# Reading a helical minibinder against adenylate kinase, mutation by mutation

## The target and its site

The target is adenylate kinase from an actinomycete, possibly one domain of it. This enzyme interconverts ATP, ADP and AMP.

Target sequence: MSAGVRIIMFGRQGAGKGTQSARLAKYFEVPHISTGEMLRNAVKQDSVVGRAAKAVLDRGELVNDDLMVSLVQGRIGQEDARTAGFVLDGFPRTIGQATAFDSLTQARPVGFVIDLDVDREIVLGRLSSRRTCERCDAIYTATGKEPKPWKCDKCGGAVVQRTDDSPAAINKRLDVYETQTAPLISYYQGRGSLHVVDGLGSPDQVFDRIKTVVETGLRR

The site mixes greasy and charged surface. L39, V43, L57, L62 and M68 offer hydrophobic contact, while K17, R40, R93, R130 and R173 supply positive charge. Q13 and G14 belong to a glycine-rich loop, and I139, Y140 and T141 form an edge strand.

The binder is a 93-residue helical minibinder.

Starting sequence: NHHDDDDLNNSNSPAGRRSILELIMLLLKLMIVKRNGGSKKAKKEIKKLKKKIKKLQSKMSSKNRQKALQIAQQLWLYILDDIDDRDDQQHHQ

Folding the sequences together gives this model.
């Protein structure tokens, strides 16, 4: 199996790109790099991410795009990602970030940009049916048959719908995706690295489709 | 300390940049805990974070506070994207 795989995972929120990214990273033996996870770890006082953010700020670069580009640059420059490759999800999110990232990776370009294709209506349904234990964050799906009160099986906490999972909140961030991130599909298509993958089906079926795309491309 | 306060008001100084970064991280942590919070532990953490944020904000200019808030709101979208793609129970739809 090839070391040196460099993959960007795209898709609407709720398409399952985090799950698939983690599986691909394990399969290809490369780190899974999630920008959302990096930020969550930074706020838990992870000094490595905090030092990278400080370095960006010491250079006077306080613009959001510059900070995330710099954090990703620092992460992919670490020995594991630099030598083996990576699966990157959650970045880039804008054309400006994509062009900056291409400049940073000129010597070893990203080989695959996977667009995990799931229709907006389907991801809206997935996210709006999501329920979460307010205590331990266990995830549940509302079916209409759940008990009242709904208690978490793991810890006994209340199972609730977060305000971010209302249809209004979900549509707002899907609108941001359509205006800022979806144009990257055309950008990467023009560069010849884009692969559109049907994201419907079981996680195993979707994984097998992505794996086949990557393995086929590596043979060339 | 007046020297530290003057540095905190200048976003191009090292102290000003650290204050903006610190406020961004506190705001993101607050957003995370508020999203998850319903427990007694979470309510205590929210109170502690609000106190830290208020204390830091009192030492910062309005401009730097607004910059930190804008950046934190933009960075929150990366965190939400990650949360949205935790999909280990939705594969049969």
């Amino acid at each position: 199996m090839s070391a040196g795989v460099r993959i960007i995972m795209f898709g609407r929120q709720g398409a399952g790109k985090g799950t698939q990214s983690a599986r691909l990273a394990k399969y290809f033996e490369v780190p899974h790099i999630s920008t959302g996870e990096m930020l969550r770890n930074a706020v838990k006082q992870d000094s490595v991410v905090g030092r990278a953010a400080k370095a960006v700020l010491d250079r006077g670069e306080l613009v959001n795009d510059d900070l995330m580009v710099s954090l990703v640059q620092g992460r992919i420059g670490q020995e594991d990602a630099r030598t083996a490759g990576f699966v990157l999800d959650g970045f880039p999110r804008t054309i400006g970030q994509a062009t900056a990232f291409d400049s940073l990776t000129q010597a070893r370009p990203v080989g695959f940009v996977i667009d995990l294709d799931v229709d907006r209506e389907i991801v809206l349904g997935r996210l709006s049916s999501r329920r979460t234990c307010e205590r331990c964050d266990a995830i549940y799906t509302a079916t209409g048959k759940e008990p009242k009160p709904w208690k978490c099986d793991k810890c006994g906490g209340a199972v609730v719908q977060r305000t971010d999972d209302s249809p209004a909140a979900i549509n707002k961030r899907l609108d941001v995706y359509e205006t800022q991130t979806a144009p990257l599909i055309s950008y990467y298509q023009g560069r010849g690295s884009l692969h559109v993958v049907d994201g419907l089906g079981s996680p195993d079926q979707v994984f097998d489709r992505i794996k086949t795309v990557v393995e086929t491309g590596l043979r060339r | 300390n007046h020297h530290d306060d003057d540095d905190l008001n200048n976003s191009n100084s090292p102290a000003g940049r650290r204050s903006i970064l610190e406020l961004i991280m506190l705001l993101l942590k607050l957003m995370i805990v508020k999203r998850n919070g319903g427990s007694k532990k979470a309510k205590k953490e929210i109170k502690k974070l609000k106190k830290k944020i208020k204390k830091l904000q009192s030492k910062m200019s309005s401009k730097n506070r607004q910059k930190a808030l804008q950046i934190a709101q933009q960075l929150w979208l990366y965190i939400l994207d990650d949360i949205d793609d935790r999909d280990d129970q939705q594969h049969h739809q």

It touches the target mainly through its helices 2 and 4. Helix 2 brings mostly greasy residues, and helix 4 brings Y78 followed by a run of acids. Nothing here was measured in a lab: the structures are models, and each effect was called from how a structure prediction model scored the interface. Each trial below is compared with the current lead, which at first is the starting design.

## The loop after helix 2 and the acidic run of helix 4

Trial 1 combined L28->M with D84->T. Binder L28, on helix 2, sat against the target's V43. Binder D84, on helix 4, lay by Q13 and L127, formed salt bridges with R130 and R173, and had the like-charged D165 nearby. The pair is predicted to be neutral, so the lead stayed as it was. M28 reached L39 as well as V43. T84 kept its neighbours Q13 and L127 and made a backbone hydrogen bond to R130, but both salt bridges were gone. Relief from the repulsion with D165 may have offset their loss.

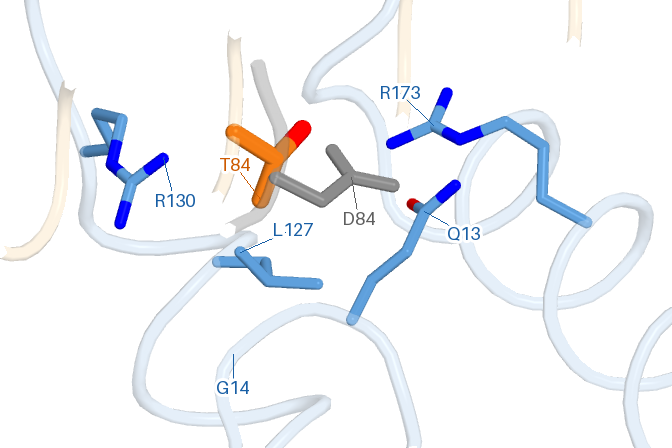
Close-up of D84->T in trial 1, with the old side chain in gray, the new one in orange and target residues Q13, G14, L127, R130 and R173 in blue. Dashes in these pictures mark polar contacts in a single prediction; the text counts only contacts that most of the models share.

Trial 2 paired N36->T with Q90->K. Binder N36, in the loop after helix 2, rested on the target's D137, and Q90, near the end of helix 4, only grazed T141. No real change is predicted, and the lead was kept. T36 had no lasting contact, and K90 merely brushed D137 and I139 without forming a salt bridge. Both side chains had made few contacts to begin with, which probably left little to lose.

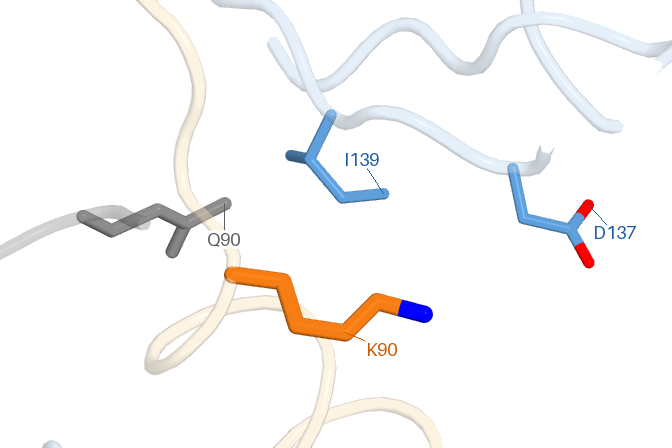
Close-up of Q90->K in trial 2, with the old binder laid onto the new pose and target residues D137 and I139 shown.

Trial 3 brought back N36->T, this time with D85->S. Binder D85 looked well anchored on helix 4: it hydrogen-bonded to the backbone of G14, A15, G16 and K17 in the target's loop and formed a salt bridge with K17. Even so, the predicted effect is neutral, and the lead did not change. S85 made only light contact with K17, G18 and D89, while T36 skimmed D137. Elsewhere, binder K29 gained a salt bridge with the target's D46. The contacts do not really explain why losing so many bonds at D85 cost so little.

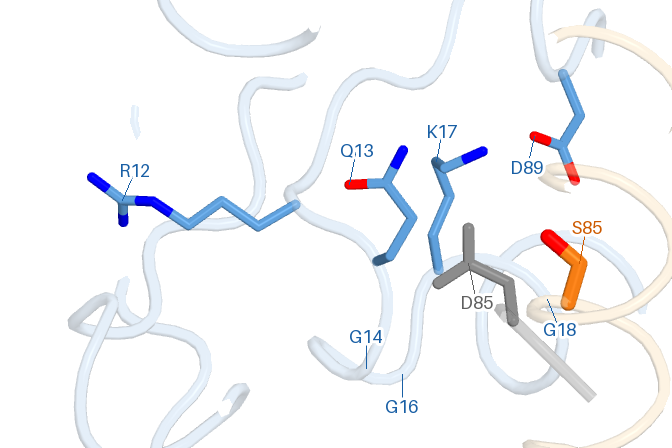
Close-up of D85->S in trial 3, with target residues R12, Q13, G14, G16, K17, G18 and D89.

Trial 4 tested N36->Y and Q74->N. N36 again started on the target's D137, and Q74, on helix 4, started against N64. This combination is predicted to bind about as tightly as the lead, which was retained. Y36 still lay on D137, whereas N74 lost its steady contact, perhaps because its side chain is shorter. Neither change seems to have touched anything the interface relied on heavily.

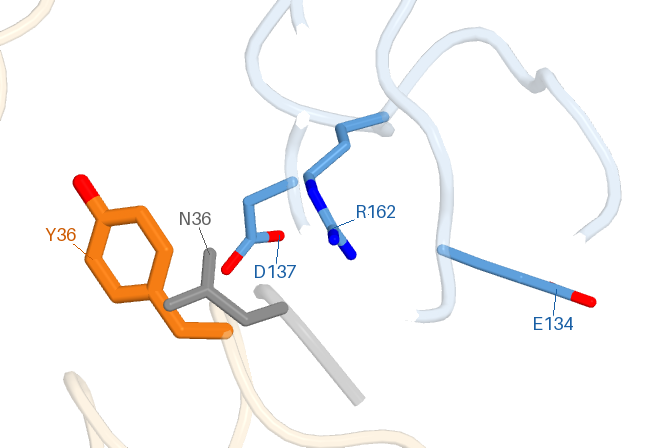
Close-up of N36->Y in trial 4, with target residues E134, D137 and R162.

Trial 5 joined N36->T to R86->K. Binder R86, late in helix 4, sat close to the target's R40, positive against positive. The result is another neutral prediction, with the lead unchanged. K86 picked up a salt bridge with E37 but stayed near R40, so new attraction may have been balanced by lingering repulsion. T36 kept its contact with D137 this time.

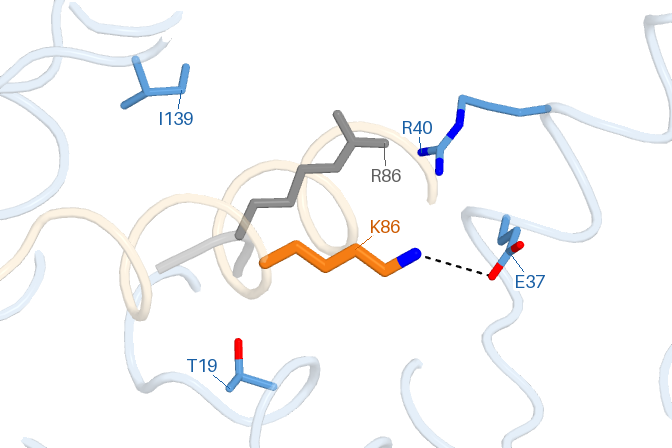
Close-up of R86->K in trial 5, with target residues T19, E37, R40 and I139.

## The middle of helix 4

Trial 6 changed two neighbours on one face of helix 4, Y78->K and D82->V. Binder Y78 nestled among the target's L39, M68 and R93 and hydrogen-bonded to Q97. Binder D82 hydrogen-bonded to S34, touched G36 and formed a salt bridge with R40, with the like-charged D89 close by. A large loss is predicted, and the mutations were dropped. The binder shifted: K78 ended up on V63, V82 lay against L39 and R93, and helix 2 residues L28 and I32 lost their contacts with V43 and R40. Lysine is a poor stand-in for an aromatic ring, and valine cannot pair with R40, but the trial does not say which mattered more.

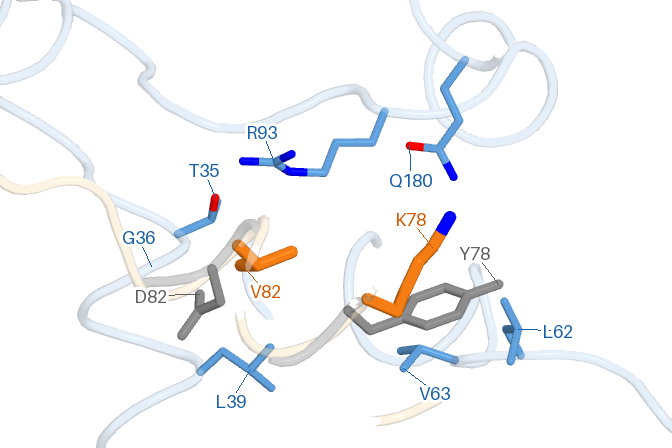
Close-up of Y78->K and D82->V in trial 6, with the old binder laid onto the new pose and target residues T35, G36, L39, L62, V63, R93 and Q180.

Trial 7 made two conservative swaps, D82->E and I83->L. D82 had the contacts just described, and binder I83 gave a backbone hydrogen bond to the target's R130. The pair is predicted to be beneficial, a plain gain, so E82 and L83 were carried forward in a new current lead. E82 held the salt bridge with R40 and touched G36 and E37. It gave up the bond to S34 but was no longer crowded by D89. L83 kept the backbone bond to R130. Keeping the acid while easing that repulsion may have helped, though the two mutations were never separated.

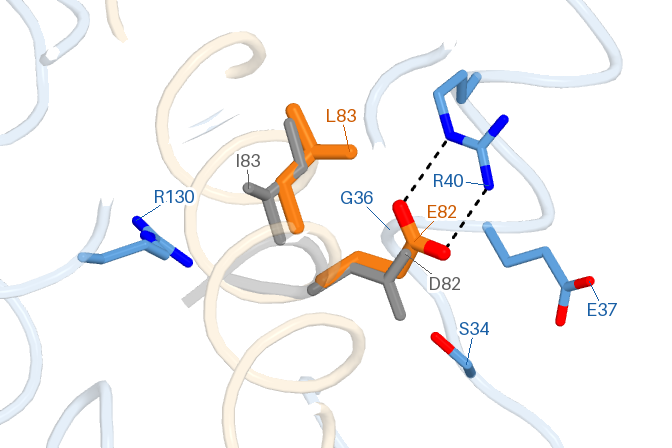
Close-up of D82->E and I83->L in trial 7, with target residues S34, G36, E37, R40 and R130.

Trial 8 tried L80->V and D87->L on this lead. Binder L80 lay against the target's D164 and R173, and D87 scarcely met I139. The prediction is neutral, and neither mutation was kept. V80 held on to R173 only, while L87 settled against G14, R126 and R130. Binder L77 lost V176, and K29 lost its salt bridge with D46. Contacts won at position 87 may simply have paid for those lost elsewhere.

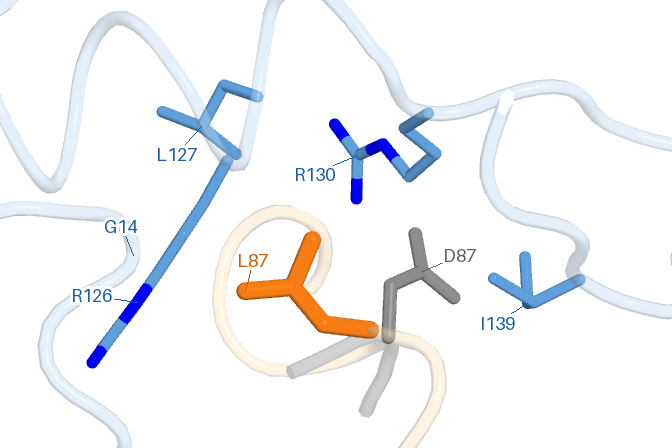
Close-up of D87->L in trial 8, with target residues G14, R126, L127, R130 and I139.

## Helix 2 and the side of helix 4 beside it

Trial 9 consisted of L21->F and Q89->H. Binder L21, on helix 2, rested on the target's A53 and L62, and Q89, on helix 4, had no lasting contact. Little difference is predicted, and the lead stood. F21 covered A53, K54 and L57, and H89 still met nothing. One greasy side chain probably did much the same job as the other.

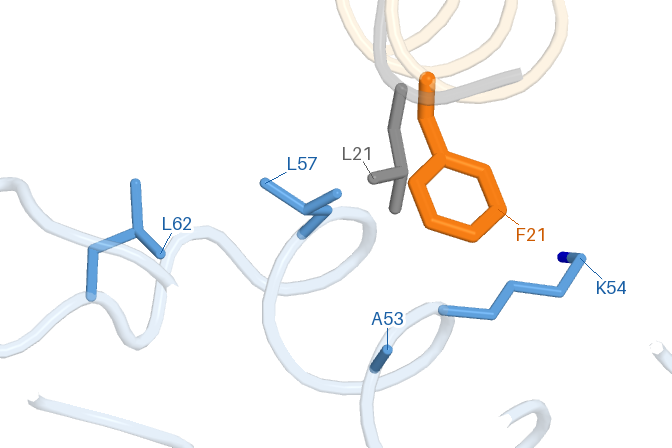
Close-up of L21->F in trial 9, with target residues A53, K54, L57 and L62.

Trial 10 changed R17->Y and L75->V. Binder R17, at the start of helix 2, hydrogen-bonded to the backbone of the target's L57 and lay on G60. Binder L75, on helix 4, filled in against L39 and M68. The predicted effect is neutral once more, leaving the lead in place. Y17 lay against L57, and the smaller V75 kept L39 but lost M68. The tyrosine's aromatic contact may have compensated for the missing hydrogen bond.

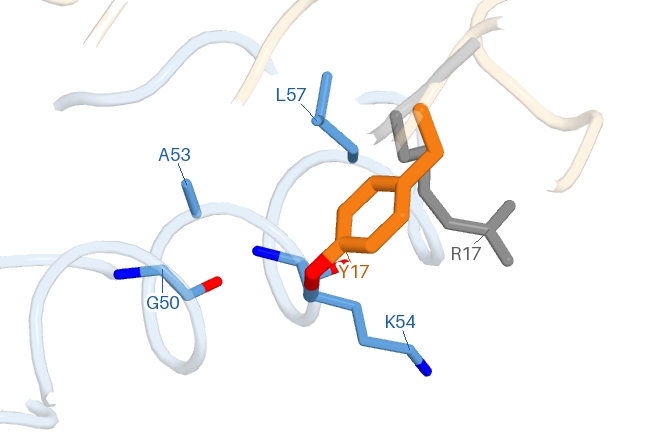
Close-up of R17->Y in trial 10, with the old binder laid onto the new pose and target residues G50, A53, K54 and L57.

Trial 11 put R18->P together with Q74->E. Binder R18 had only a passing contact with the target's L57, as Q74 did with N64. The outcome is predicted to be neutral, and the lead was unaltered. P18 touched nothing steadily. E74 formed a hydrogen bond with N64, but binder R17 lost its bond to the backbone of L57, so one polar contact may have been traded for another.

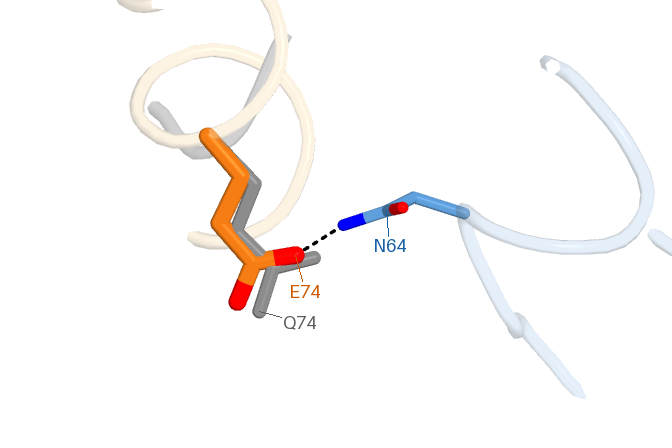
Close-up of Q74->E in trial 11, with target residue N64.

## The far end of helix 4

Trial 12 introduced D84->I and Q89->E. D84 still had its salt bridges with the target's R130 and R173, its contacts with Q13 and L127, and the like-charged D165 nearby. Q89 still had no steady partner. Together they are predicted to bind more tightly, again by a plain margin, so I84 and E89 joined E82 and L83 in a new current lead. I84 kept only Q13, and E89 came to rest on T19. Binder D81 gained a hydrogen bond to Q13, and L77 a contact with R173. Removing the repulsion with D165 is one plausible reason, but the share owed to E89 is unknown.

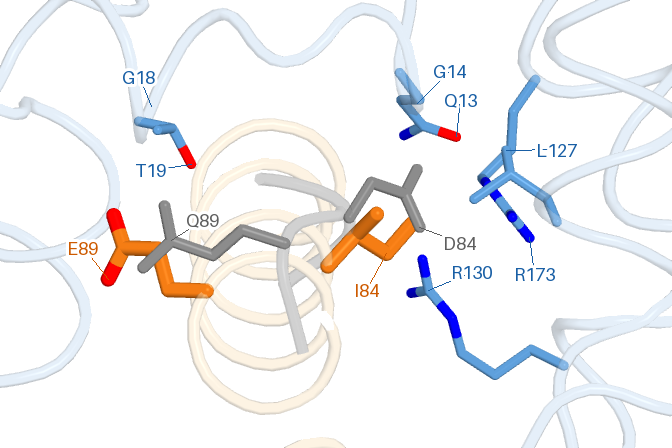
Close-up of D84->I and Q89->E in trial 12, with target residues Q13, G14, G18, T19, L127, R130 and R173.

Trial 13 took G38->S, in the loop after helix 2, with H91->Q, near the binder's C-terminus. G38 just reached the target's E134. H91 lay on I139 and Y140 and hydrogen-bonded to T141. No clear gain or loss is predicted, and the lead remained. S38 behaved like the glycine. Q91 kept I139 and the bond to T141, added one to R130 and let go of Y140. Glutamine, also polar, seems able to replace histidine here.

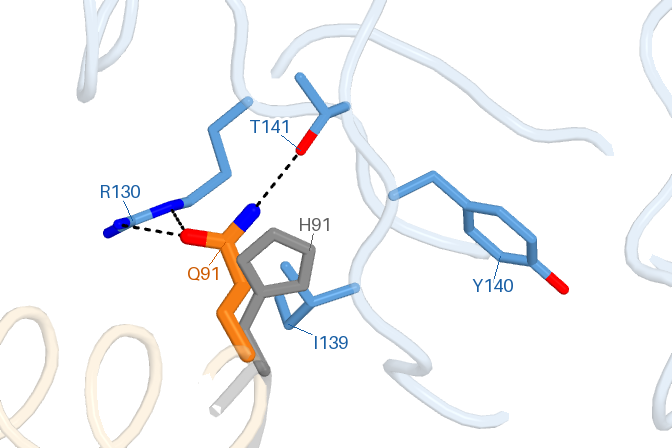
Close-up of H91->Q in trial 13, with target residues R130, I139, Y140 and T141.

Trial 14 combined L80->I with R86->F. L80 lay against the target's D164 and R173, and R86 lay on R40 despite the matching charge. This pair is predicted to be deleterious, a plain loss, and was discarded. I80 kept R173 but not D164, and F86 found no steady contact. Binder I20 also lost L62, and L77 lost R173. V80 had given up D164 earlier without a predicted penalty, so the phenylalanine, greasy and without a partner, is a reasonable suspect but not a proven one.

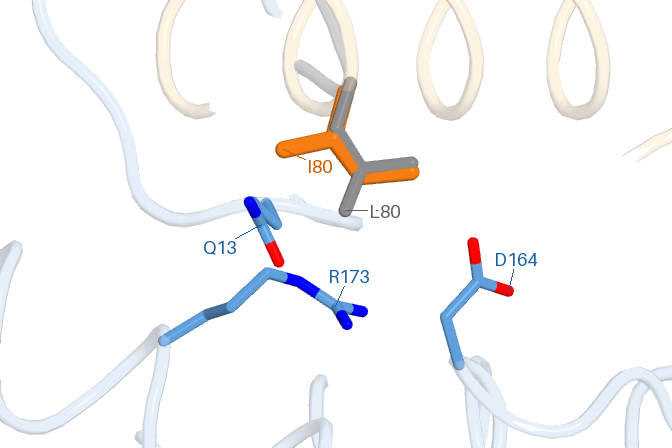
Close-up of L80->I in trial 14, with target residues Q13, D164 and R173.

## Around Y78 and along both helices

Trial 15 swapped Y78->D and R86->Y. Y78 had its usual setting of L39, M68, R93 and Q97 on the target, and R86 was on R40. The design is predicted to bind far more weakly, and the lead was kept. D78 did form a salt bridge with R93, but the contacts with L39, M68 and Q97 vanished, and Y86 touched nothing steadily. One charge pair probably could not replace the tyrosine's broad contact.

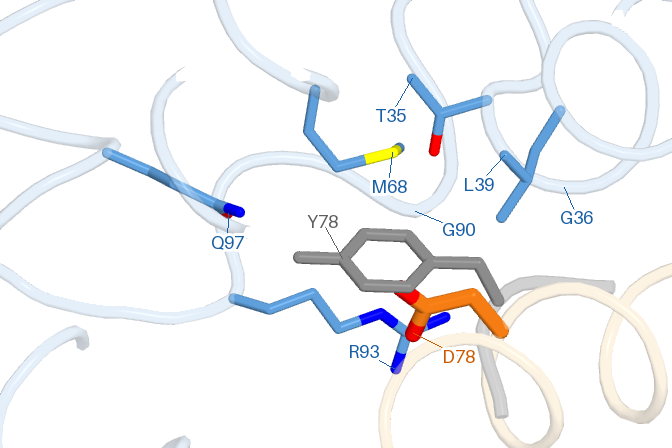
Close-up of Y78->D in trial 15, with target residues T35, G36, L39, M68, G90, R93 and Q97.

Trial 16 replaced the same tyrosine with a greasy residue, Y78->L, alongside D85->T. D85 now paired with the target's K17, hydrogen-bonded to the backbone of G18 and sat near the like-charged D89. Again the predicted loss is large, and the lead went on unchanged. L78 touched T35, G36, M68, G90 and R93 but missed L39 and the bond to Q97. T85 kept only G18. Leucine is greasy but lacks the ring and the hydroxyl, which may be why it fell short, although D85->T could have contributed.

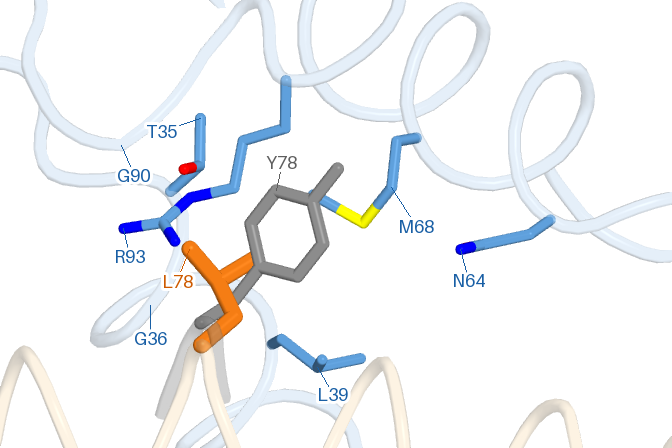
Close-up of Y78->L in trial 16, with target residues T35, G36, L39, N64, M68, G90 and R93.

Trial 17 altered K29->H on helix 2 and Q90->E on helix 4. Binder K29 lay on the target's V43 and formed a salt bridge with D46, and Q90 lay on I139. The pair is predicted to be neutral, so the lead held. H29 kept V43 without the salt bridge, and E90 had no steady contact. The link to D46 is probably worth little at this exposed spot.

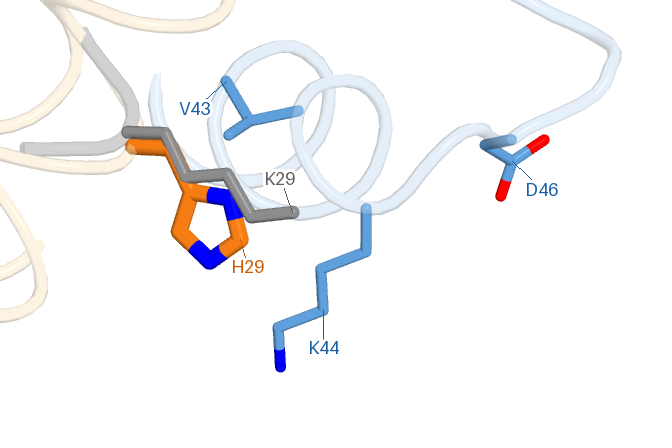
Close-up of K29->H in trial 17, with target residues V43, K44 and D46.

Trial 18 reversed the character of two helix 4 positions, L77->Q and D81->L. Binder L77 rested on the target's R173. Binder D81 formed a salt bridge with R93 and both touched and hydrogen-bonded to Q13. The predicted effect is negative, a plain loss, and the lead was left intact. Q77 only skimmed R93 and R173, and L81 kept Q13 but neither polar bond. An uncharged leucine cannot pair with R93, which may account for part of the loss.

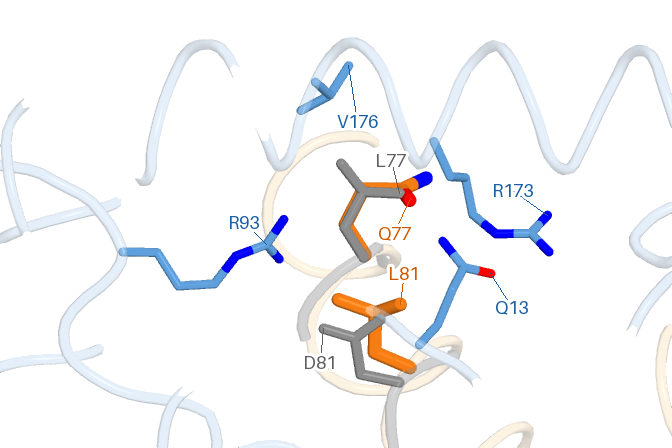
Close-up of L77->Q and D81->L in trial 18, with target residues Q13, R93, R173 and V176.

## The whole interface

The best design overall is the one from trial 12. It differs from the start by D82->E, I83->L, D84->I and Q89->E, and it is predicted to bind more tightly than the starting design.

Final sequence: NHHDDDDLNNSNSPAGRRSILELIMLLLKLMIVKRNGGSKKAKKEIKKLKKKIKKLQSKMSSKNRQKALQIAQQLWLYILDELIDRDDEQHHQ

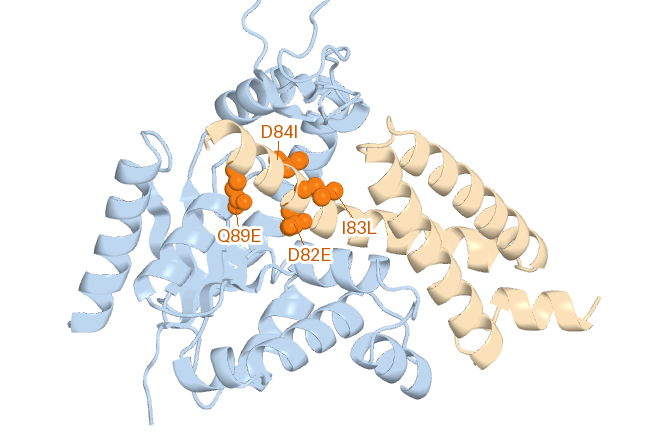
The whole final complex, with the target in pale blue, the binder in pale orange and the side chains that differ from the start as orange spheres.

## What this target wants from a binder

The predictions favor an aromatic residue at binder position 78, where tyrosine meets the target's L39, M68, R93 and Q97. Lysine, aspartate and leucine all came with large predicted losses, though each had a partner mutation. Position 82 appears to want an acid for R40: glutamate was part of a gain, valine part of a large loss. An acid at 81, facing R93 and Q13, and a greasy residue at 77 look worth keeping, but they were tested only together.

More acid is not always better. Position 84 did without its aspartate, and isoleucine there was part of a predicted gain. Position 85 is unsettled: serine was tolerated, while threonine appeared only beside the loss of Y78. At 86, lysine was tolerated, but phenylalanine and tyrosine appeared only in losing pairs, so an aromatic without a partner is best avoided.

Helix 2 supplies greasy cover for V43 and L57, and similar side chains at 21 and 28 were tolerated. Positions 29, 36, 74 and 90 also accepted changes, which makes them better places for adjusting other properties than for seeking affinity.